How do you grip a protein surface where greasy side chains lie among charged ones, across both strands and loops? Nonpolar groups gain from being covered, but every polar group that gives up water needs a new partner. We meet this problem on the co-chaperonin GroES from an uncultured virus, and our binder is a nanobody. All structures and outcomes here are computed, so real binding may differ.

The target sequence: MENIPITPLADRVLIQPIEAEESTYGNIVVPDMGKDRPDFGNVLAVGPGRYDNNGNLVPMRVEVGQKVIMPKYGANTVEIEGEEYVLASESEILGVVNQ

The starting nanobody: EVQLVESGGGLVQAGGSLRLSCAASGSVTGVVAAGWYRQAPGKQRVVVASITSRGTIRYSNSVKGRFTISRDNAKNTVYLQMNSLKPEDTAVYYCWLLLLREGHYWGQGTQVTVSS

Computed backbone of the complex, before any changes:
Amino acid sequence: MENIPITPLADRVLIQPIEAEESTYGNIVVPDMGKDRPDFGNVLAVGPGRYDNNGNLVPMRVEVGQKVIMPKYGANTVEIEGEEYVLASESEILGVVNQ
Amino acid sequence: EVQLVESGGGLVQAGGSLRLSCAASGSVTGVVAAGWYRQAPGKQRVVVASITSRGTIRYSNSVKGRFTISRDNAKNTVYLQMNSLKPEDTAVYYCWLLLLREGHYWGQGTQVTVSS
């Protein structure tokens, strides 16, 4: 079993962005210069949730294995061993893609 | 490339049991999670169960206590034991596998039909 590189704390979610394929136009590859973060990512790990003011655990709604919509900006990007990951709070995730 | 092959579906009377298997072939490394969806006629696909590489298991409320997901890492196989089956469990069941860096793989589905 491959190790997941990060254990999210609180209500955070570890996401692997789904990279867009390079655009090809005829025989010329057109690079996506200044490309924003990919729209989608796969959820690799979720934190246990956060506690409210009464000490009750607010459970995570996002689950490992889901495909999610990420914001174009914000949320931290972390690189480990040449691979990029996004570590975001659950509130920064725009939605879960139904399959 | 990874391919998923479901088996174990079929026709069963209400109250009965079935065990679905989903065997992954090819070079399977970096499993993050695996699970099952189902799609009944005229309805959207819905989550049935999932299991993560760290062993976290989740079920939809409609199947809790009746279905059990498990995996055999040596065989790269995910199972769904379905007990106390009801007519509303009738659906095509799809397995899925999420691999680190490769994304999702889906099976073609296996029909489960529960007669009253």

Residues are numbered sequentially along each chain, not by an antibody scheme. At the outset, the nanobody's CDR1 loop rests on target Leu44, CDR2 lies against Glu63 and Val64, and CDR3 spans Gln16, Asn42, Gly65 and Glu83.

## Variant 1: position 96

We begin in CDR3 with W96M, which is predicted to improve binding. Tryptophan packs against target Gly65, whereas methionine only grazes it, and framework Arg45 gains a hydrogen bond to the backbone of target Gln99. Perhaps the slimmer side chain lets the surfaces settle together. We keep it.

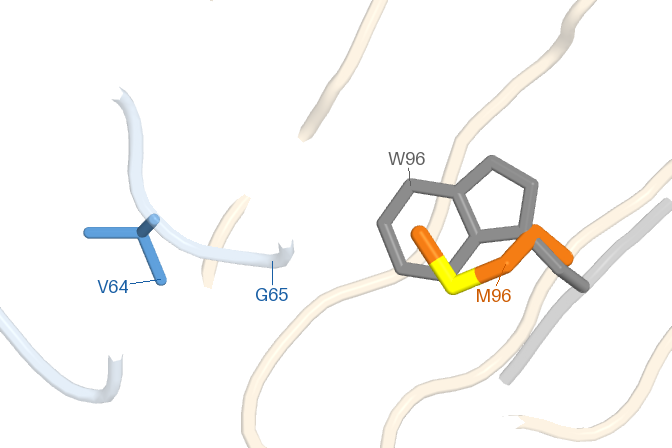
W96M near target Val64 and Gly65, with the old side chain gray, the new one orange and target residues blue. Dashes in these pictures mark polar contacts in a single prediction; the text follows the consensus of the predictions, so the two can differ.

## Variant 2: position 53

S53Y, in CDR2, is predicted to impair binding. Serine hardly reaches target Ile4, while tyrosine packs on Asn3 and Ile4 and hydrogen-bonds to the Ile4 backbone. These added contacts do not explain the setback. Serine stays.

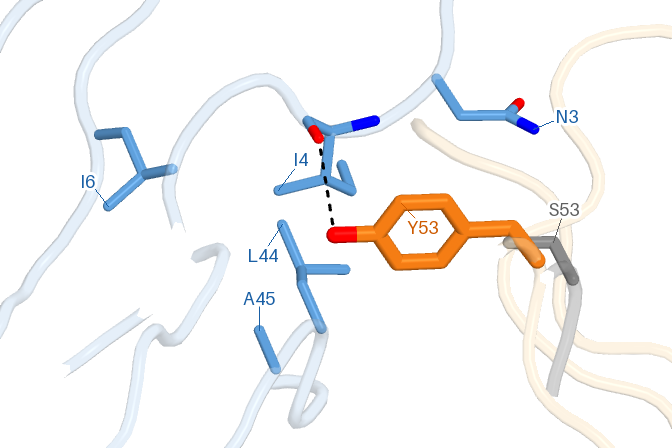
S53Y with target Asn3, Ile4, Ile6, Leu44 and Ala45.

## Variant 3: position 54

Next door, R54F is predicted to be damaging. Arginine only brushes target Thr7; phenylalanine packs on Ile4 instead. The ring may not make up for losing a charged, hydrogen-bonding group, and we leave it behind.

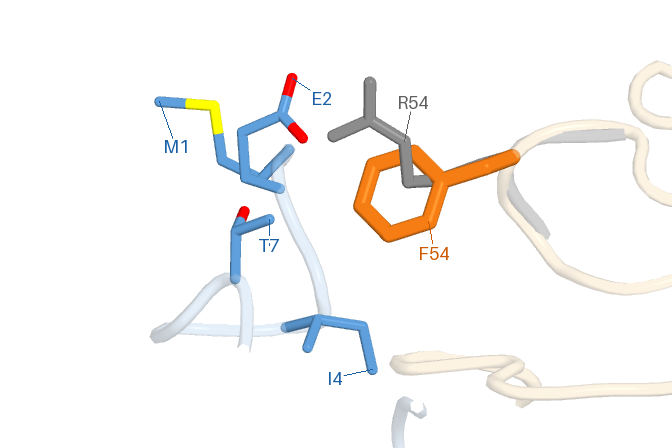
R54F with target Met1, Glu2, Ile4 and Thr7.

## Variant 4: positions 54, 101 and 103

R54M in CDR2, with R101L and G103Q in CDR3, is predicted to impair binding severely. No reliable complex emerges. Leucine cannot reproduce Arg101's salt bridge to target Glu83 or its hydrogen bond to Tyr85, a plausible cause, although three mutations share the blame.

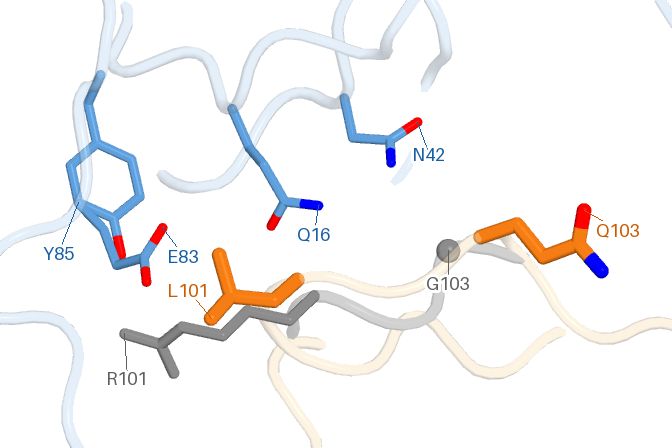
R101L and G103Q with target Gln16, Asn42, Glu83 and Tyr85.

## Variant 5: positions 52, 53 and 102

T52D and S53Y in CDR2, together with E102R in CDR3, are predicted to be advantageous. The nanobody shifts. Tyr53 now packs among target Ile4, Leu14, Leu44 and Ala45 and hydrogen-bonds to the Ile6 backbone, a setting that suits a ring with a polar tip. Binder Val31 and Val32 pick up the target's N-terminus, though some contacts to Glu63, Gly65 and Gln99 go.

Binder Asp52 lies against target Val64, as threonine did, and position 102 has no lasting contact either way. Since S53Y alone fared worse, the tyrosine apparently depends on its company. All three carry forward.

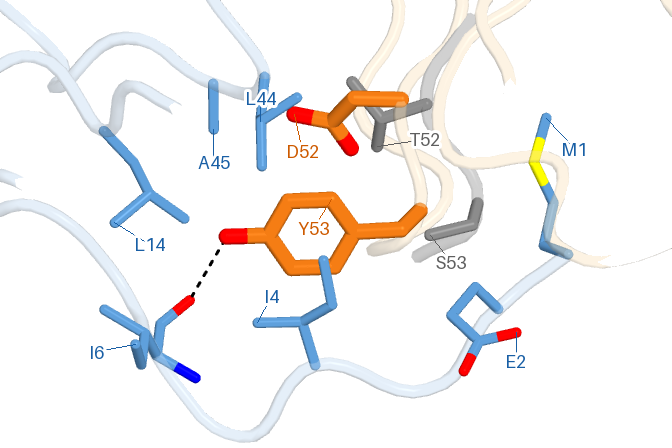
S53Y and T52D, with the old binder laid onto the new pose, near target Ile4, Ile6, Leu14, Leu44 and Ala45.

## Variant 6: positions 57 and 99

Pairing I57L in CDR2 with L99F in CDR3 is predicted to improve binding. Position 57 stays off the target, and position 99 still just skims target Gln16. Framework Gln44 gains packing on target Asn98, while binder Val32 leaves target Leu44 and binder Leu100 leaves Glu2. The benefit is probably indirect. This becomes the best design so far.

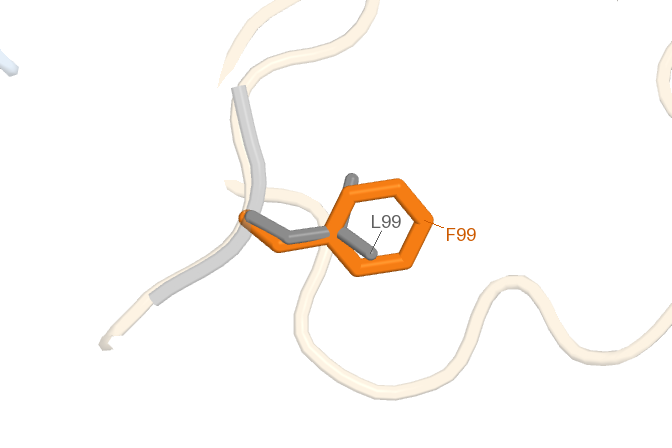
L99F, with no target residue close enough to be drawn.

## Variant 7: position 54

R54Y is predicted to be highly damaging. In the current pose, Arg54 packs on target Pro8 and hydrogen-bonds to the Val46 backbone. Tyrosine engages Ile4, Ile6 and Thr7 instead, and binder Arg58 loses its bonds to target Met60 and Glu63. The ring seems to disturb a wider polar network, so arginine stays.

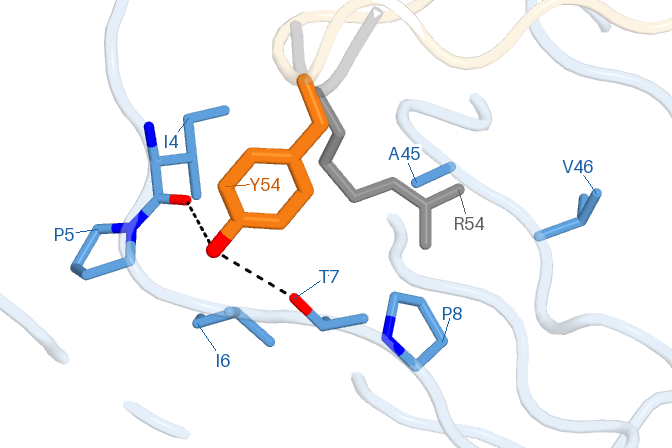
R54Y with target Ile4, Ile6, Thr7, Pro8 and Val46.

## Variant 8: position 52

Reversing a CDR2 charge with D52R is predicted to impair binding sharply. Aspartate sits against target Val64; with arginine, no convincing pose is found. A long, positive side chain may not fit where short threonine and aspartate do.

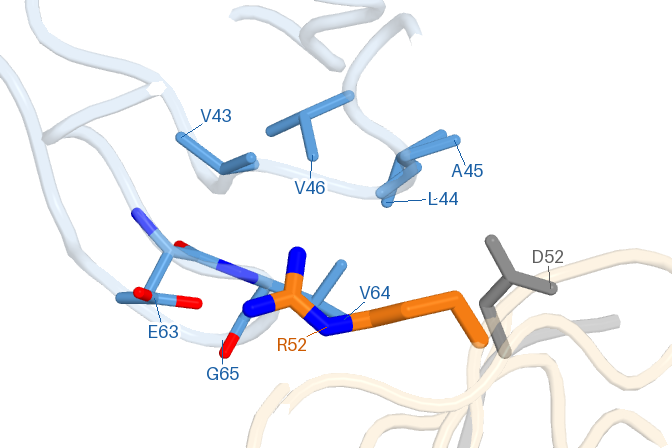
D52R, laid onto the earlier design's pose, near target Leu44, Glu63, Val64 and Gly65.

## Variant 9: position 30

In CDR1, G30Q is predicted to be damaging. Glycine's backbone hydrogen-bonds to target Glu2, which glutamine scarcely contacts. The bond may need a backbone shape that glycine adopts most easily, and we retain glycine.

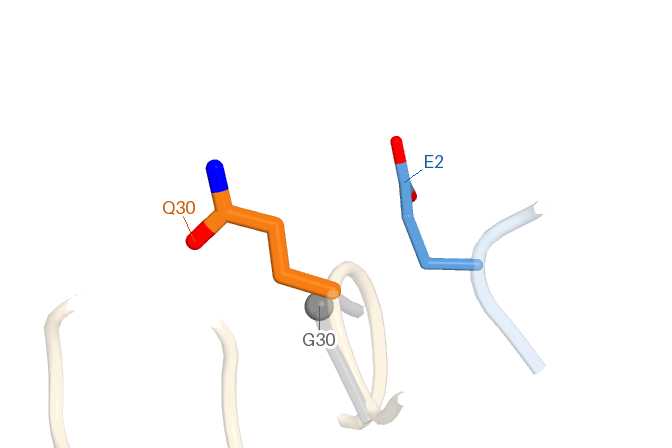
G30Q beside target Glu2.

## Variant 10: position 100

The CDR3 mutation L100P is predicted to impair binding. Leucine packs on target Gln16 and Glu83, but proline only grazes Gln16. Neighboring Arg101 also loses its backbone bond to Gln16 and its packing on Glu83, suggesting that proline's rigid ring distorts the loop.

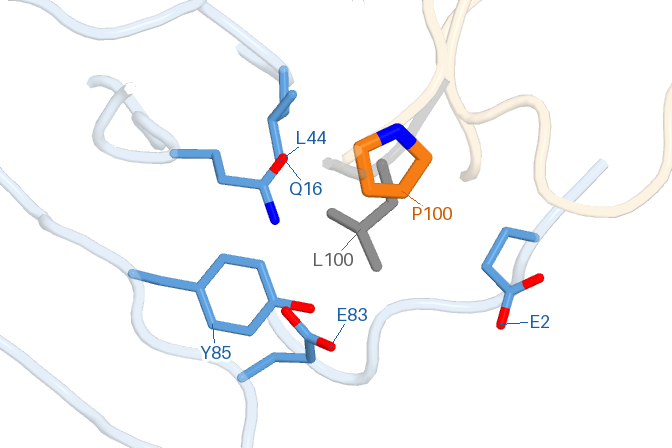
L100P with target Gln16, Leu44, Glu83 and Tyr85.

## Variant 11: positions 51 and 104

Two tyrosines, I51Y in CDR2 and H104Y in CDR3, are predicted to be damaging. Tyr51 makes fuller contact with target Met1, and Tyr104 packs on Asn42, but histidine's hydrogen bond to the Gly65 backbone disappears. CDR2 also loses contacts to target Leu44, Met60 and Val64. The new packing apparently fails to repay these losses.

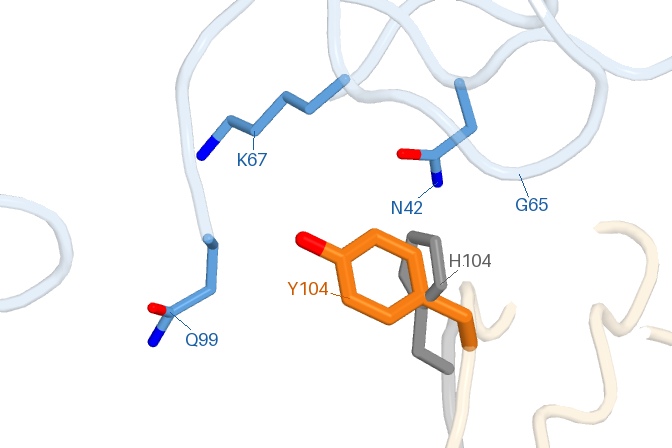
H104Y with target Asn42, Gly65, Lys67 and Gln99.

## Variant 12: positions 30, 50 and 53

G30S in CDR1, with S50R and Y53K in CDR2, is predicted to impair binding greatly. The pose moves. Arg50 gains a salt bridge to target Glu63, but Lys53 trades tyrosine's hydrophobic cluster for a hydrogen bond to the Glu2 backbone. Ser30 merely packs on Glu2, and binder Val31 and Val32 release the N-terminus. Losing the ring probably matters, though it is not tested alone.

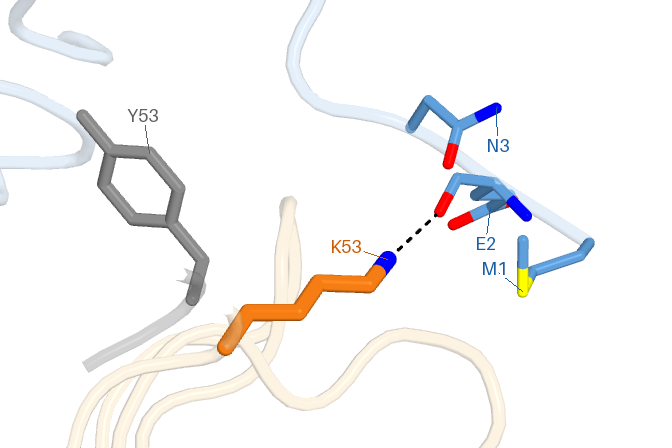
Y53K, with the old binder laid onto the new pose, near target Met1, Glu2 and Asn3.

## Variant 13: position 50

S50G, in CDR2, is predicted to be tolerated, with essentially no change. Serine's packing on target Val64 vanishes, so that contact seems to contribute little. With nothing gained, serine stays.

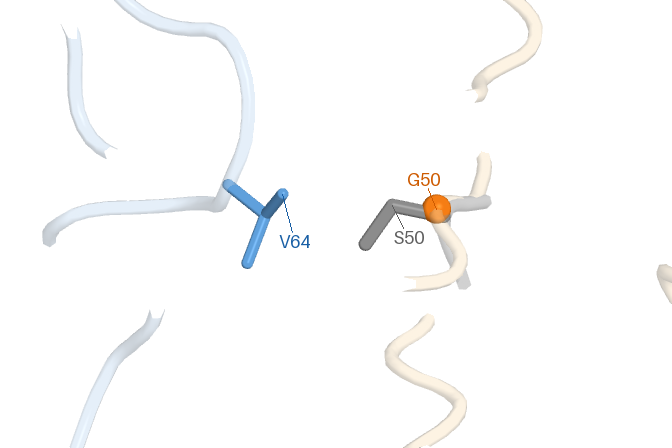
S50G beside target Val64.

## Variant 14: positions 31, 32 and 100

V31Q and V32Y in CDR1, plus L100H in CDR3, are predicted to be severely damaging. No dependable pose remains. The valines had covered target Met1, Glu2 and Ile4, and the leucine Gln16 and Glu83. Larger or more polar replacements may fit poorly, but we cannot single one out.

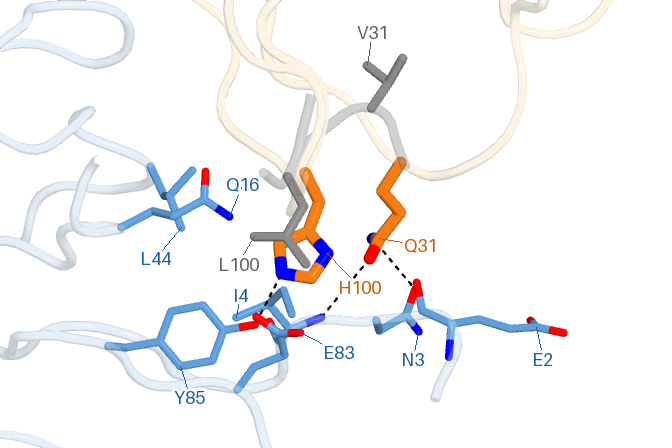
L100H and V31Q with target Glu2, Ile4, Gln16 and Glu83.

## Variant 15: position 103

In CDR3, G103S is predicted to impair binding. Glycine lightly touches target Asn42, and serine lightly touches Glu21. Farther off, binder Arg58 loses its bond to the target's Met60 backbone. The local contacts explain little; glycine's flexibility may matter.

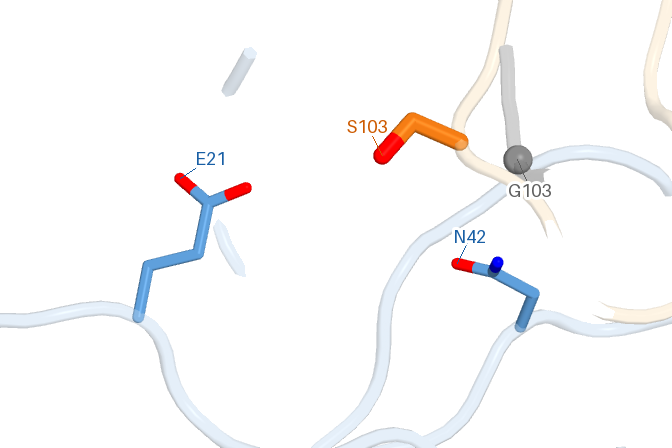
G103S with target Glu21 and Asn42.

## Variant 16: positions 98 and 100

Combining L98P and L100K in CDR3 is predicted to be strongly damaging. The leucines had packed on target Asn42, Gln16 and Glu83, and now no credible complex forms. Proline may bend the loop, or lysine may bury its charge poorly.

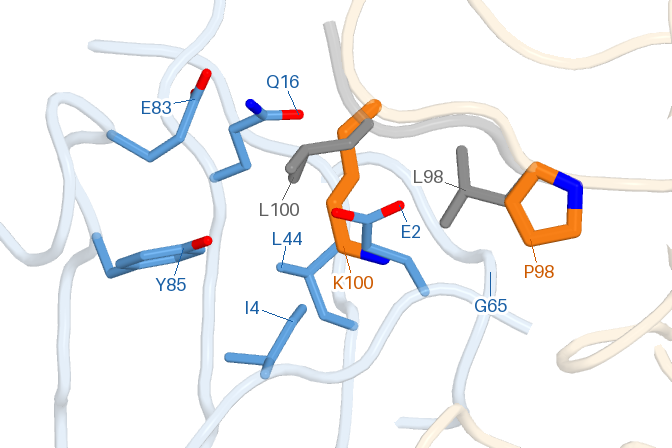
L100K and L98P, laid onto the earlier design's pose, near target Gln16, Leu44, Glu83 and Tyr85.

## Variant 17: positions 50, 54 and 103

Together, S50G and R54Y in CDR2 and G103N in CDR3 are predicted to impair binding drastically. The pose becomes too uncertain to read. S50G alone is neutral, whereas R54Y alone is very costly, so losing arginine's hold on target Pro8 and Val46 is the likeliest cause. Asn103 may add to it.

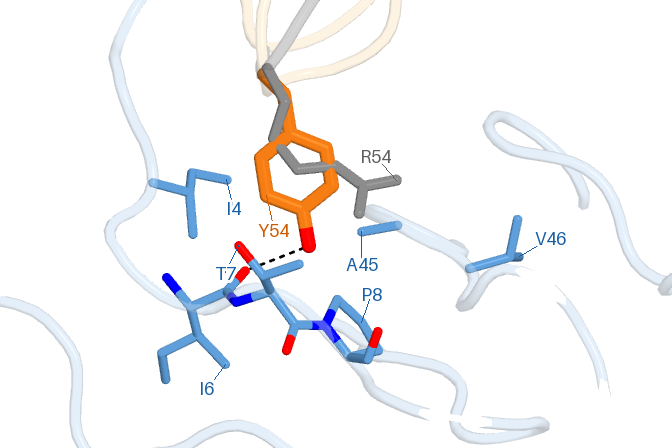
R54Y with target Ile6, Thr7, Pro8 and Val46.

## Variant 18: positions 57 and 58

L57T and R58T, both in CDR2, are predicted to be damaging. Position 57 remains out of contact. Arg58 had packed on target Val46, hydrogen-bonded to the Met60 backbone and formed a salt bridge with Glu63. Threonine, short and uncharged, does none of this, which probably accounts for the decline.

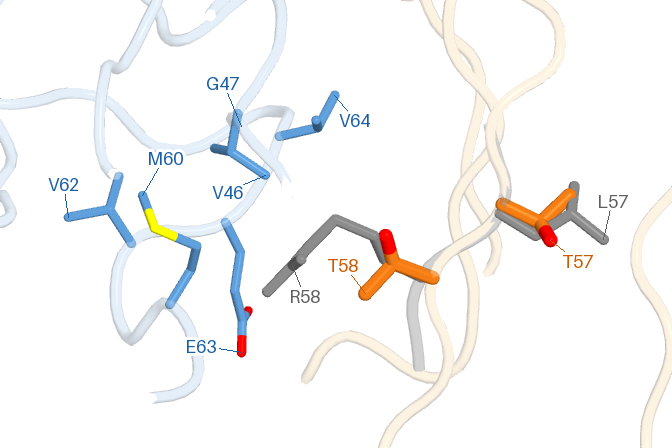
R58T and L57T with target Val46, Met60, Glu63 and Val64.

## What this target wants

The best design overall is variant 6, carrying T52D, S53Y, I57L, W96M, L99F and E102R. It has a confidently modelled interface and is predicted to bind far better than the starting nanobody.

Its sequence: EVQLVESGGGLVQAGGSLRLSCAASGSVTGVVAAGWYRQAPGKQRVVVASIDYRGTLRYSNSVKGRFTISRDNAKNTVYLQMNSLKPEDTAVYYCMLLFLRRGHYWGQGTQVTVSS

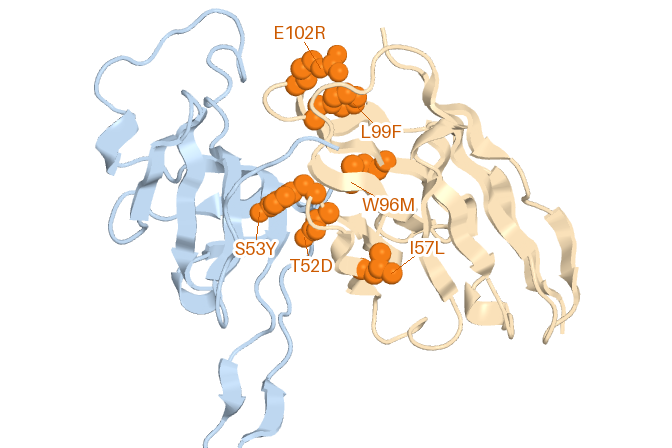
The final complex, with the target pale blue, the binder pale orange and side chains that differ from the start as orange spheres.

The predictions favor tyrosine at binder position 53, nestled among target Ile4, Leu14, Leu44 and Ala45, in the company of Asp52 and Arg102. They favor arginines at binder positions 54, 58 and 101, reaching the target's Val46 backbone, Glu63 and Glu83, respectively.

In CDR1, they favor Gly30 and compact valines at 31 and 32 against the target's N-terminus. In CDR3, they favor methionine over tryptophan at 96, leucines at 98 and 100 for packing, glycine at 103, and His104 for the target's Gly65 backbone.

They argue against aromatic rings at binder position 54, arginine at 52 and proline in the contacting stretch of CDR3. Above all, they discourage trading an established hydrogen bond or salt bridge for extra packing.